# Mutating a minibinder against an IclR-ED domain-containing protein

The site on this IclR-ED domain-containing protein from Hydrogenophaga sp. posed a problem of mixed chemistry. Leucine, valine and tyrosine side chains lay among arginines and aspartates, on strands bordered by helices and loops, so a binder had to cover nonpolar surface while accommodating charged and hydrogen-bonding groups. All structures and binding outcomes here were predicted, and none was measured in an assay.

Target sequence: MLRALVEATVESAAYHVRQGRDRLCLYRVDSPHPVRDHARVGDLLPLGKGAGGRVLVAFDPELSEWERRDRVHYARVRADGYEALVGDRHSEIAGISVPVFRKTGELAAALTLTMPAHRYDERYVKNVLAAARELGSQLP

Starting binder sequence: PTFFELMRRALPYAREIARIRRERRRLRRRAARGEGDGSAERDREAAPAEAAVQYRYNAVRELLDNM

Here is the predicted structure of the unmutated complex.
């Protein structure tokens, strides 16, 4: 699943879940590129930063307090169905993140593709969306 | 085993890895400030616990990698 996404884009993919006020990387597949994002399983990042954190805020009803500070941004993320940021956590990093929904409609996670900013390609949005739908279909 | 079952197995290990790494970063920052409170020693003492949880996570990861 994540491996197929990484094979198609040659960029790193990660599955993140909310942990309190942070996002936790639960599983990732690294890009084969020597120059790549080096985040690790077990890393915690603040929800307000990064494409993955913004997707978690946008689609998790428990985080409505967070959106008060950036309502227009999160409304756009919800309308688009994804977040793509160039220079998000770091000026040299780009990310595309998509929500993974359970069959119940509940938000399960964010699936994020990360790459150096100079390799950003918005065409990858389709790859991430397809992977997230397939992944969600495997959840209860 | 399903993807969901494997993620459920992986979650507590990932949480514990995150907890240990957060504490170790805190200890390293204290040691770098020269506080002399045993922080560098406690950081080194936490390494085996981090490795043990990583090892348990890796077993679940291998199953995930093969899906």
């Amino acid at each position: 699943m994540l491996r197929a996404l990484v094979e198609a884009t040659v960029e790193s993919a990660a599955y993140h879940v909310r942990q309190g006020r942070d996002r936790l990387c639960l599983y990732r597949v690294d890009s084969p590129h020597p120059v790549r994002d080096h985040a690790r399983v077990g890393d915690l990042l603040p929800l307000g930063k990064g494409a993955g954190g913004r997707v978690l805020v946008a689609f998790d009803p428990e985080l409505s307090e967070w959106e008060r500070r950036d309502r227009v941004h999160y409304a756009r993320v919800r309308a688009d169905g994804y977040e793509a940021l160039v220079g998000d956590r770091h000026s040299e990093i780009a990310g595309i993140s998509v929500p993974v929904f359970r069959k119940t409609g509940e938000l399960a996670a964010a699936l994020t593709l990360t790459m150096p900013a100079h390799r950003y390609d918005e065409r990858y949005v389709k790859n991430v969306l397809a992977a997230a739908r397939e992944l969600g279909s495997q959840l209860p | 085993p399903t993807f969901f079952e494997l993620m459920r197995r992986a979650l507590p290990y990932a949480r514990e890895i995150a907890r240990i790494r957060r504490e170790r970063r805190r200890l390293r920052r204290r040691a770098a400030r020269g506080e002399g409170d045993g922080s560098a020693e406690r950081d080194r003492e936490a390494a085996p616990a981090e490795a043990a949880v990583q090892y348990r996570y890796n077993a679940v990861r291998e199953l995930l990698d093969n899906m």

The 67-residue binder met the target with two helices. Each design was made from the current lead and compared with it. Mutations always refer to the binder.

## Design 1: R21Q

Were the binder to take on R21Q, the predicted result would be a large loss of binding, and the mutation was dropped. R21, in helix 1, had formed a salt bridge with target D43, hydrogen-bonded to the target's V41 backbone and packed against target R40 despite their like charges. With the shorter, neutral glutamine, no reliable complex emerged, suggesting that arginine's charge and reach outweighed that repulsion.

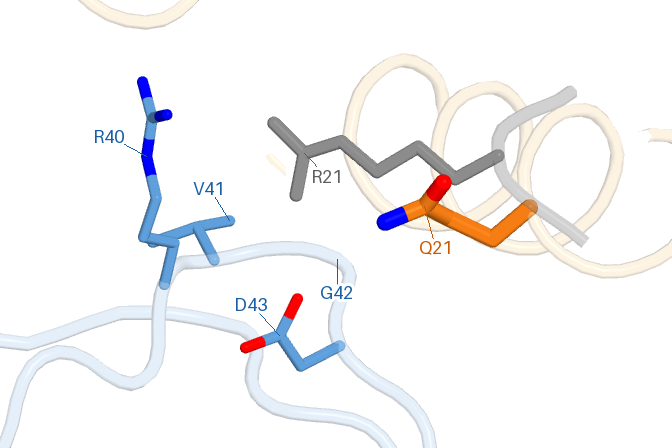
R21Q beside target R40, V41, G42 and D43, with the old side chain gray, the new one orange and target residues blue. These views use one predicted model apiece and draw its polar contacts as dashes; the text counts only contacts that most of the models share.

## Design 2: L64D

With L64D present, the binder's modelled hold loosened sharply, so leucine stayed. L64, in helix 2, had rested against target Y27, whereas the aspartate variant could not be placed with confidence. A carboxylate was probably a poor substitute for hydrocarbon beside an aromatic ring.

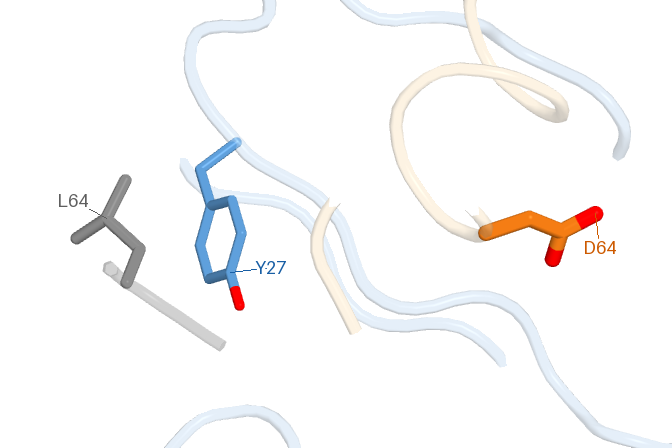
L64D superposed on the lead's pose, beside target Y27.

## Design 3: M7L

Taken alone, M7L was predicted to tighten binding, and this design became the current lead. Both side chains packed from helix 1 against target Y15, L26 and Y27, so the contacts did not explain the gain. Leucine, less flexible than methionine, may have settled on this hydrophobic patch at lower cost.

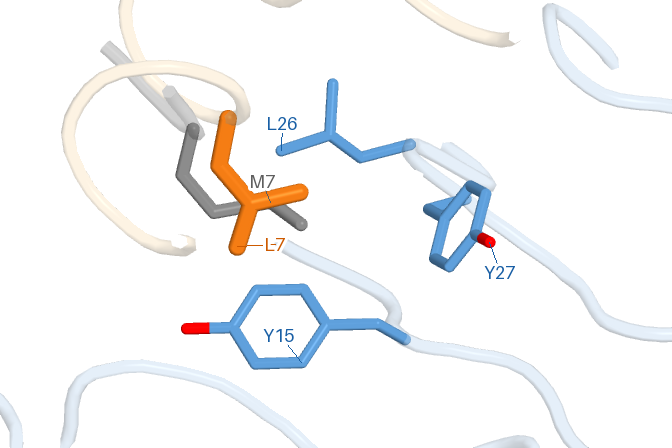
M7L with target Y15, L26 and Y27.

## Design 4: Y57Q

With Y57Q introduced, predicted affinity fell steeply, and the lead was unchanged. Y57, in helix 2, had hydrogen-bonded to the backbone of target L26 while packing on target V41. The variant's binding mode was uncertain. Glutamine can form hydrogen bonds, but it probably lacked the reach and flat surface to do both jobs.

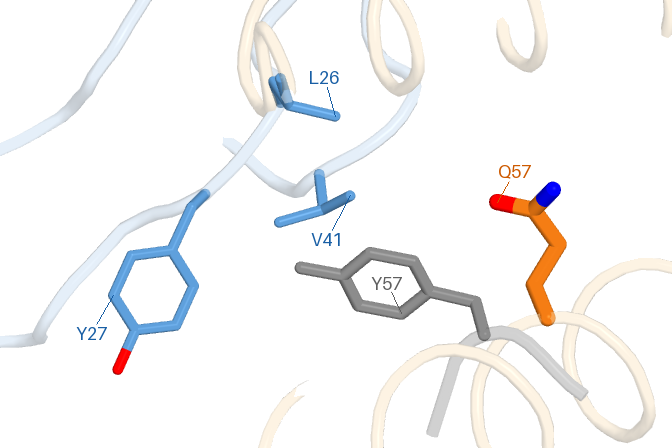
Y57Q superposed on the lead's pose, with target L26, Y27 and V41.

## Design 5: D65I

D65I was evaluated as strongly unfavorable for predicted binding and was discarded. D65, near the end of helix 2, had hydrogen-bonded to target Y27 and, through its backbone, to target R3. Isoleucine only grazed them, and binder R61 also lost its bond to the target's R28 backbone. Removing the polar side chain apparently unsettled this stretch of helix.

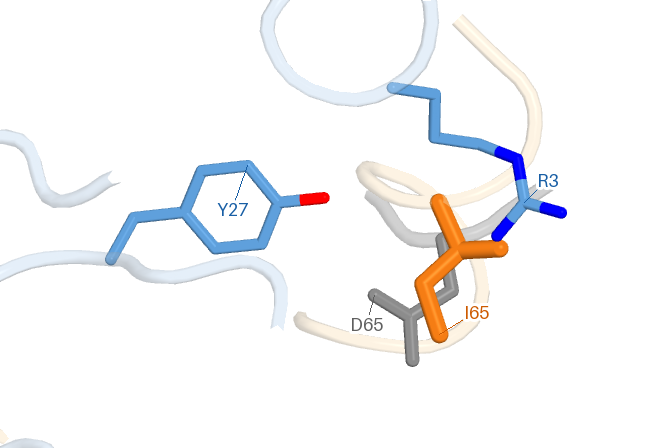
D65I with target R3 and Y27.

## Design 6: R21I

For R21I, the prediction was much weaker binding, and arginine was retained. As with glutamine, no dependable bound arrangement was found. Isoleucine could replace neither the salt bridge to target D43 nor the hydrogen bond to target V41, again pointing to a need for a long, positive side chain.

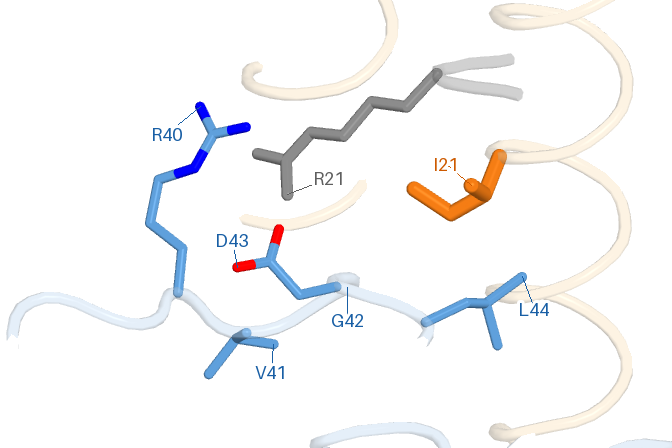
R21I superposed on the lead's pose, with target R40, V41, G42, D43 and L44.

## Design 7: A18L

Adopting A18L would, by prediction, cost a great deal of binding, so it was not kept. A18, in helix 1, had sat against target G42 and L44. Leucine retained both and also reached target L24, yet the added contact did not pay. Glycine lets a helix approach closely, and a bulky side chain probably crowded that fit.

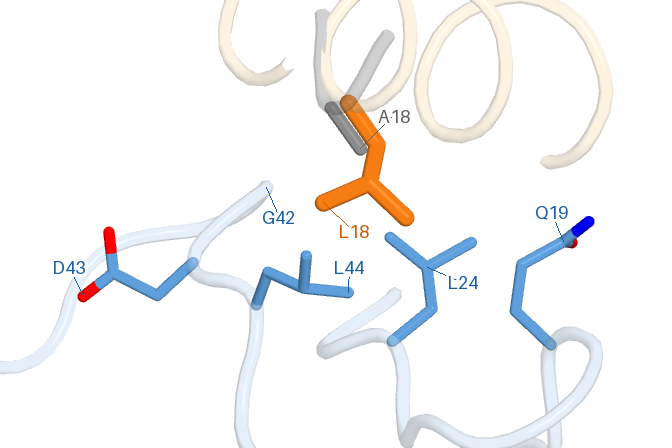
A18L with target Q19, L24, G42, D43 and L44.

## Design 8: L11V, R15S, Y57D

With L11V, R15S and Y57D together, the computed hold loosened greatly, and none was carried forward. In the lead, L11 had packed on target L26, R15 had packed on and hydrogen-bonded to target Q19, and Y57 had bridged target L26 and V41. The variant gave no trustworthy complex. Losing the tyrosine could have sufficed, given Y57Q, but the three effects were not separable.

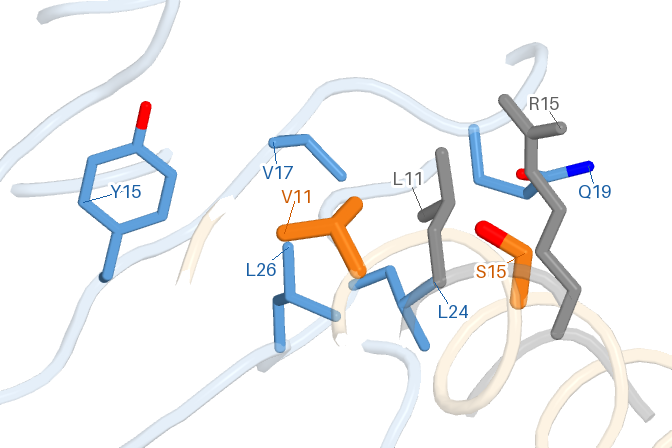
L11V and R15S superposed on the lead's pose, with target Y15, V17, Q19, L24 and L26.

## Design 9: R25E

On its own, R25E was predicted to bind more tightly, and it entered the lead. Neither side chain at this helix 1 position touched the target consistently, so contacts offered no explanation. Glutamate may have eased repulsion within the binder's arginine-rich helix.

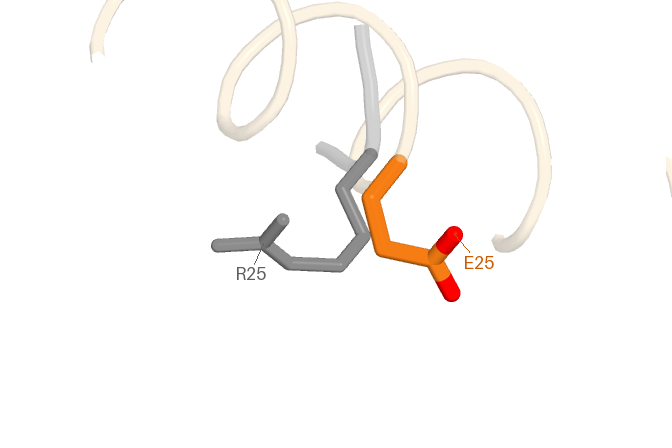
R25E, with no target residue close enough to be drawn.

## Design 10: R30Q

After R30Q, predicted affinity held roughly steady, and the lead stood. This position, farther along helix 1, had no persistent target contact with either residue. Binder F3 gained packing on target M1, without evident benefit.

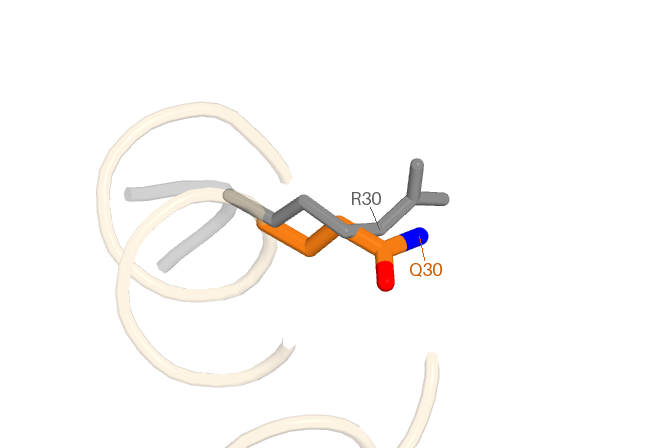
R30Q, with no target residue within drawing range.

## Design 11: A14N

A14N was assessed as highly unfavorable for modelled binding and was set aside. In the current lead, A14 of helix 1 packed on target L26. Asparagine added packing on target L24 and a hydrogen bond to the target's L26 backbone. However, binder L7 lost target L26 and Y27, and binder A18 lost target G42. The larger residue seemed to gain local contacts by displacing the helix.

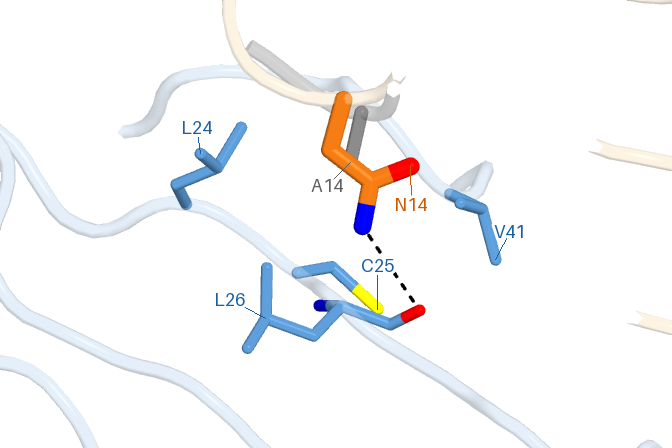
A14N with target L24, C25, L26 and V41.

## Design 12: Y57W

For Y57W, predicted binding was far lower, so tyrosine remained. Tryptophan still packed on target V41 but made no hydrogen bond to the target's L26 backbone. Binder A14 also lost target L26, and binder R61 its bond to target R28. Together with Y57Q, this suggested that tyrosine's particular pairing of ring and hydroxyl mattered.

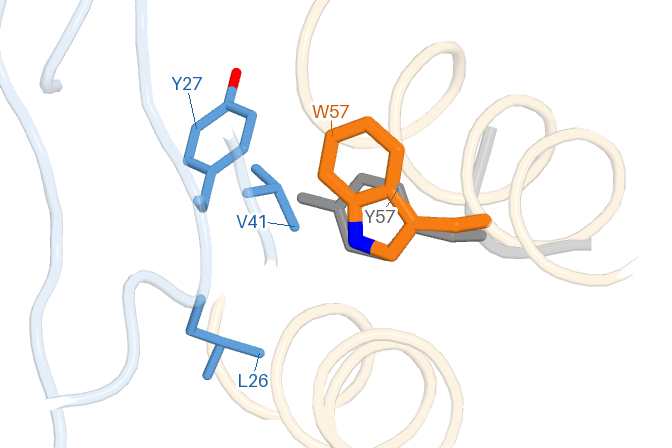
Y57W with target L26, Y27 and V41.

## Design 13: F4Y

Adding F4Y would leave predicted binding essentially unchanged, and the lead was kept. Near the start of helix 1, either ring packed on target L139 and P140. The hydroxyl found no steady partner, and binder L7 lost contact with target Y27 at no apparent cost.

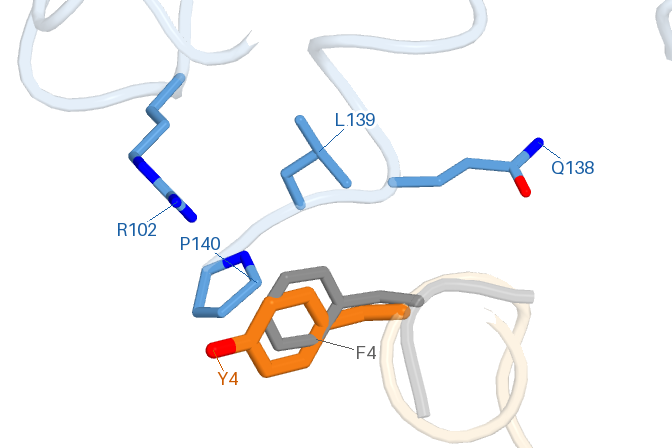
F4Y with target R102, Q138, L139 and P140.

## Design 14: R15T

With R15T in place, the modelled hold stayed about the same, and the lead was not replaced. Like arginine, threonine packed on and hydrogen-bonded to target Q19. Positive charge therefore appeared unnecessary at this helix 1 position.

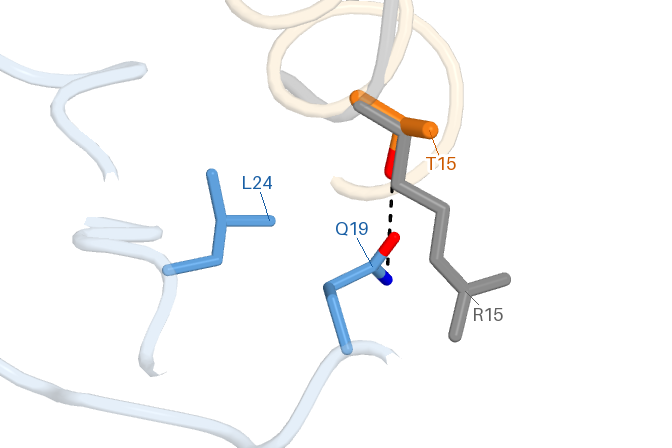
R15T with target Q19 and L24.

## Design 15: R15D, L64M, D65S

Taken together, R15D, L64M and D65S were predicted to bind far less tightly, and all were dropped. D15 lost the hydrogen bond to target Q19, only brushing it and target L24. M64 preserved packing on target Y27, but S65 lost the bonds to target R3 and Y27. New packing of binder F4 on target L135 and Q138 did not compensate. The missing hydrogen bonds were a plausible cause, though no mutation was isolated.

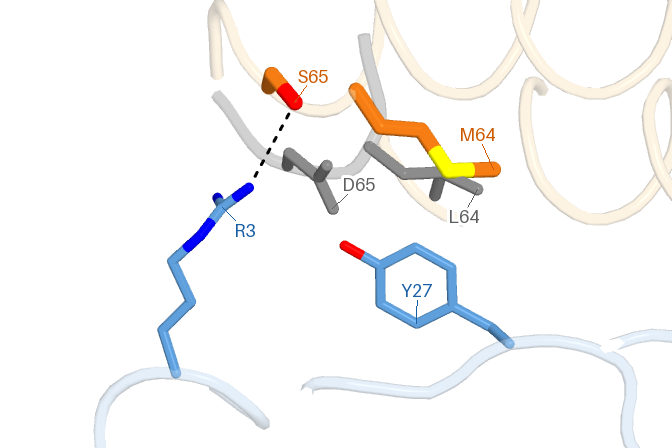
D65S and L64M with target R3 and Y27.

## Design 16: F4Y, R15Q, R61K

With F4Y, R15Q and R61K introduced, predicted affinity rose, and all three joined the lead. Each preserved its predecessor's contacts: Y4 with target L139 and P140, Q15 with target Q19, and K61, in helix 2, with target Y27 and the R28 backbone. The backbones of binder L64 and D65 gained hydrogen bonds to target Y27, and binder N66 bonded to target R3, while binder F3 and L7 lost packing on target Y27. Better seating of the end of helix 2 may have explained the gain. F4Y alone had been neutral, and no single mutation could be credited.

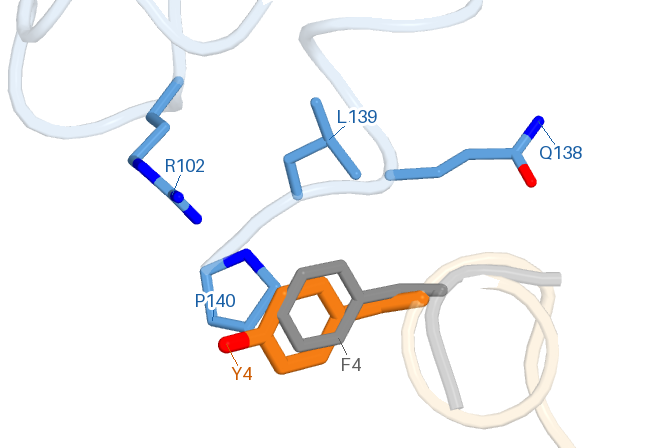
F4Y with target R102, Q138, L139 and P140.

## Design 17: L7I

L7I was evaluated as about neutral for predicted binding and was not adopted. Isoleucine packed on target Y15 and L26 as leucine had, and binder F3 gained contact with target Y15. The patch seemed to accept either branched shape.

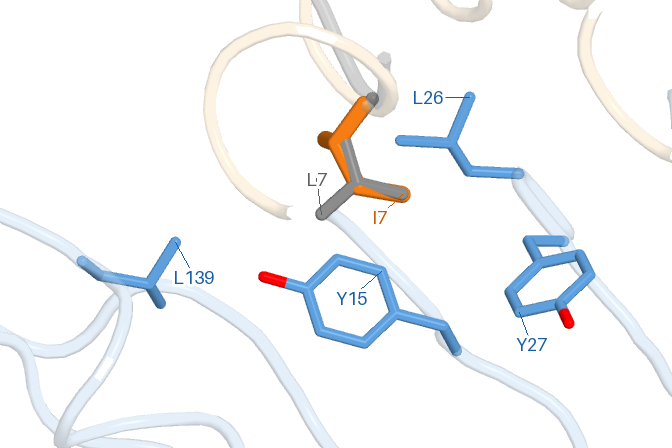
L7I with target Y15, L26, Y27 and L139.

## Design 18: A14Q, Q15R, R21L

For A14Q, Q15R and R21L combined, predicted binding was sharply down, and the lead remained. The mutations replaced the alanine against target L26, restored arginine opposite target Q19 and removed the salt bridge partner of target D43. The model could not settle on a complex. Earlier single mutations made positions 14 and 21 the likelier causes.

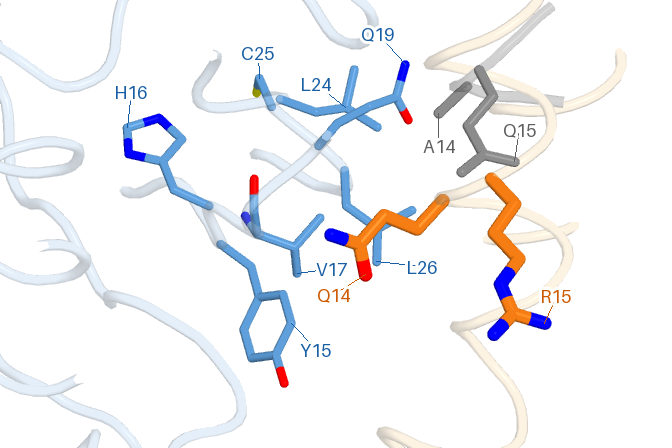
A14Q and Q15R superposed on the lead's pose, with target Y15, H16, V17, Q19, L24, C25 and L26.

## The final design and what the site favored

Design 16 was the best overall, carrying F4Y, M7L, R15Q, R25E and R61K. Its interface was modelled with confidence, and its predicted binding was far better than that of the starting binder.

Final binder sequence: PTFYELLRRALPYAQEIARIRRERERLRRRAARGEGDGSAERDREAAPAEAAVQYRYNAVKELLDNM

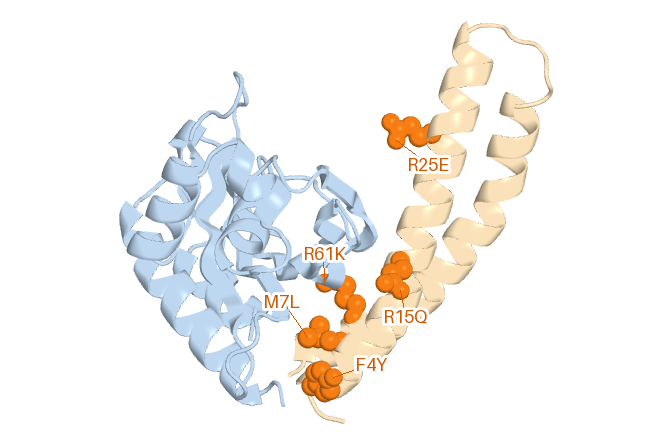
The final complex, with the target pale blue, the binder pale orange and side chains that differ from the start as orange spheres.

The predictions favored four anchors: arginine at binder position 21 for target D43 and V41, tyrosine at 57 for the target's L26 backbone and V41, a hydrophobic residue at 64 against target Y27, and aspartate at 65 for target Y27 and R3. They also favored alanine at 14 and 18, where helix 1 lay close to the target.

Other binder positions allowed more latitude: leucine or isoleucine at 7, phenylalanine or tyrosine at 4, a hydrogen-bonding partner for target Q19 at 15, and arginine or lysine at 61. Glutamate was preferred to arginine at 25, away from the interface. F3, L11 and the salt bridge from R22 to target D22 persisted but were never tested individually.

The predictions argued against replacing R21 or Y57, putting an acid at 64, removing the carboxylate at 65, or enlarging either alanine, even when the larger residue made extra contacts.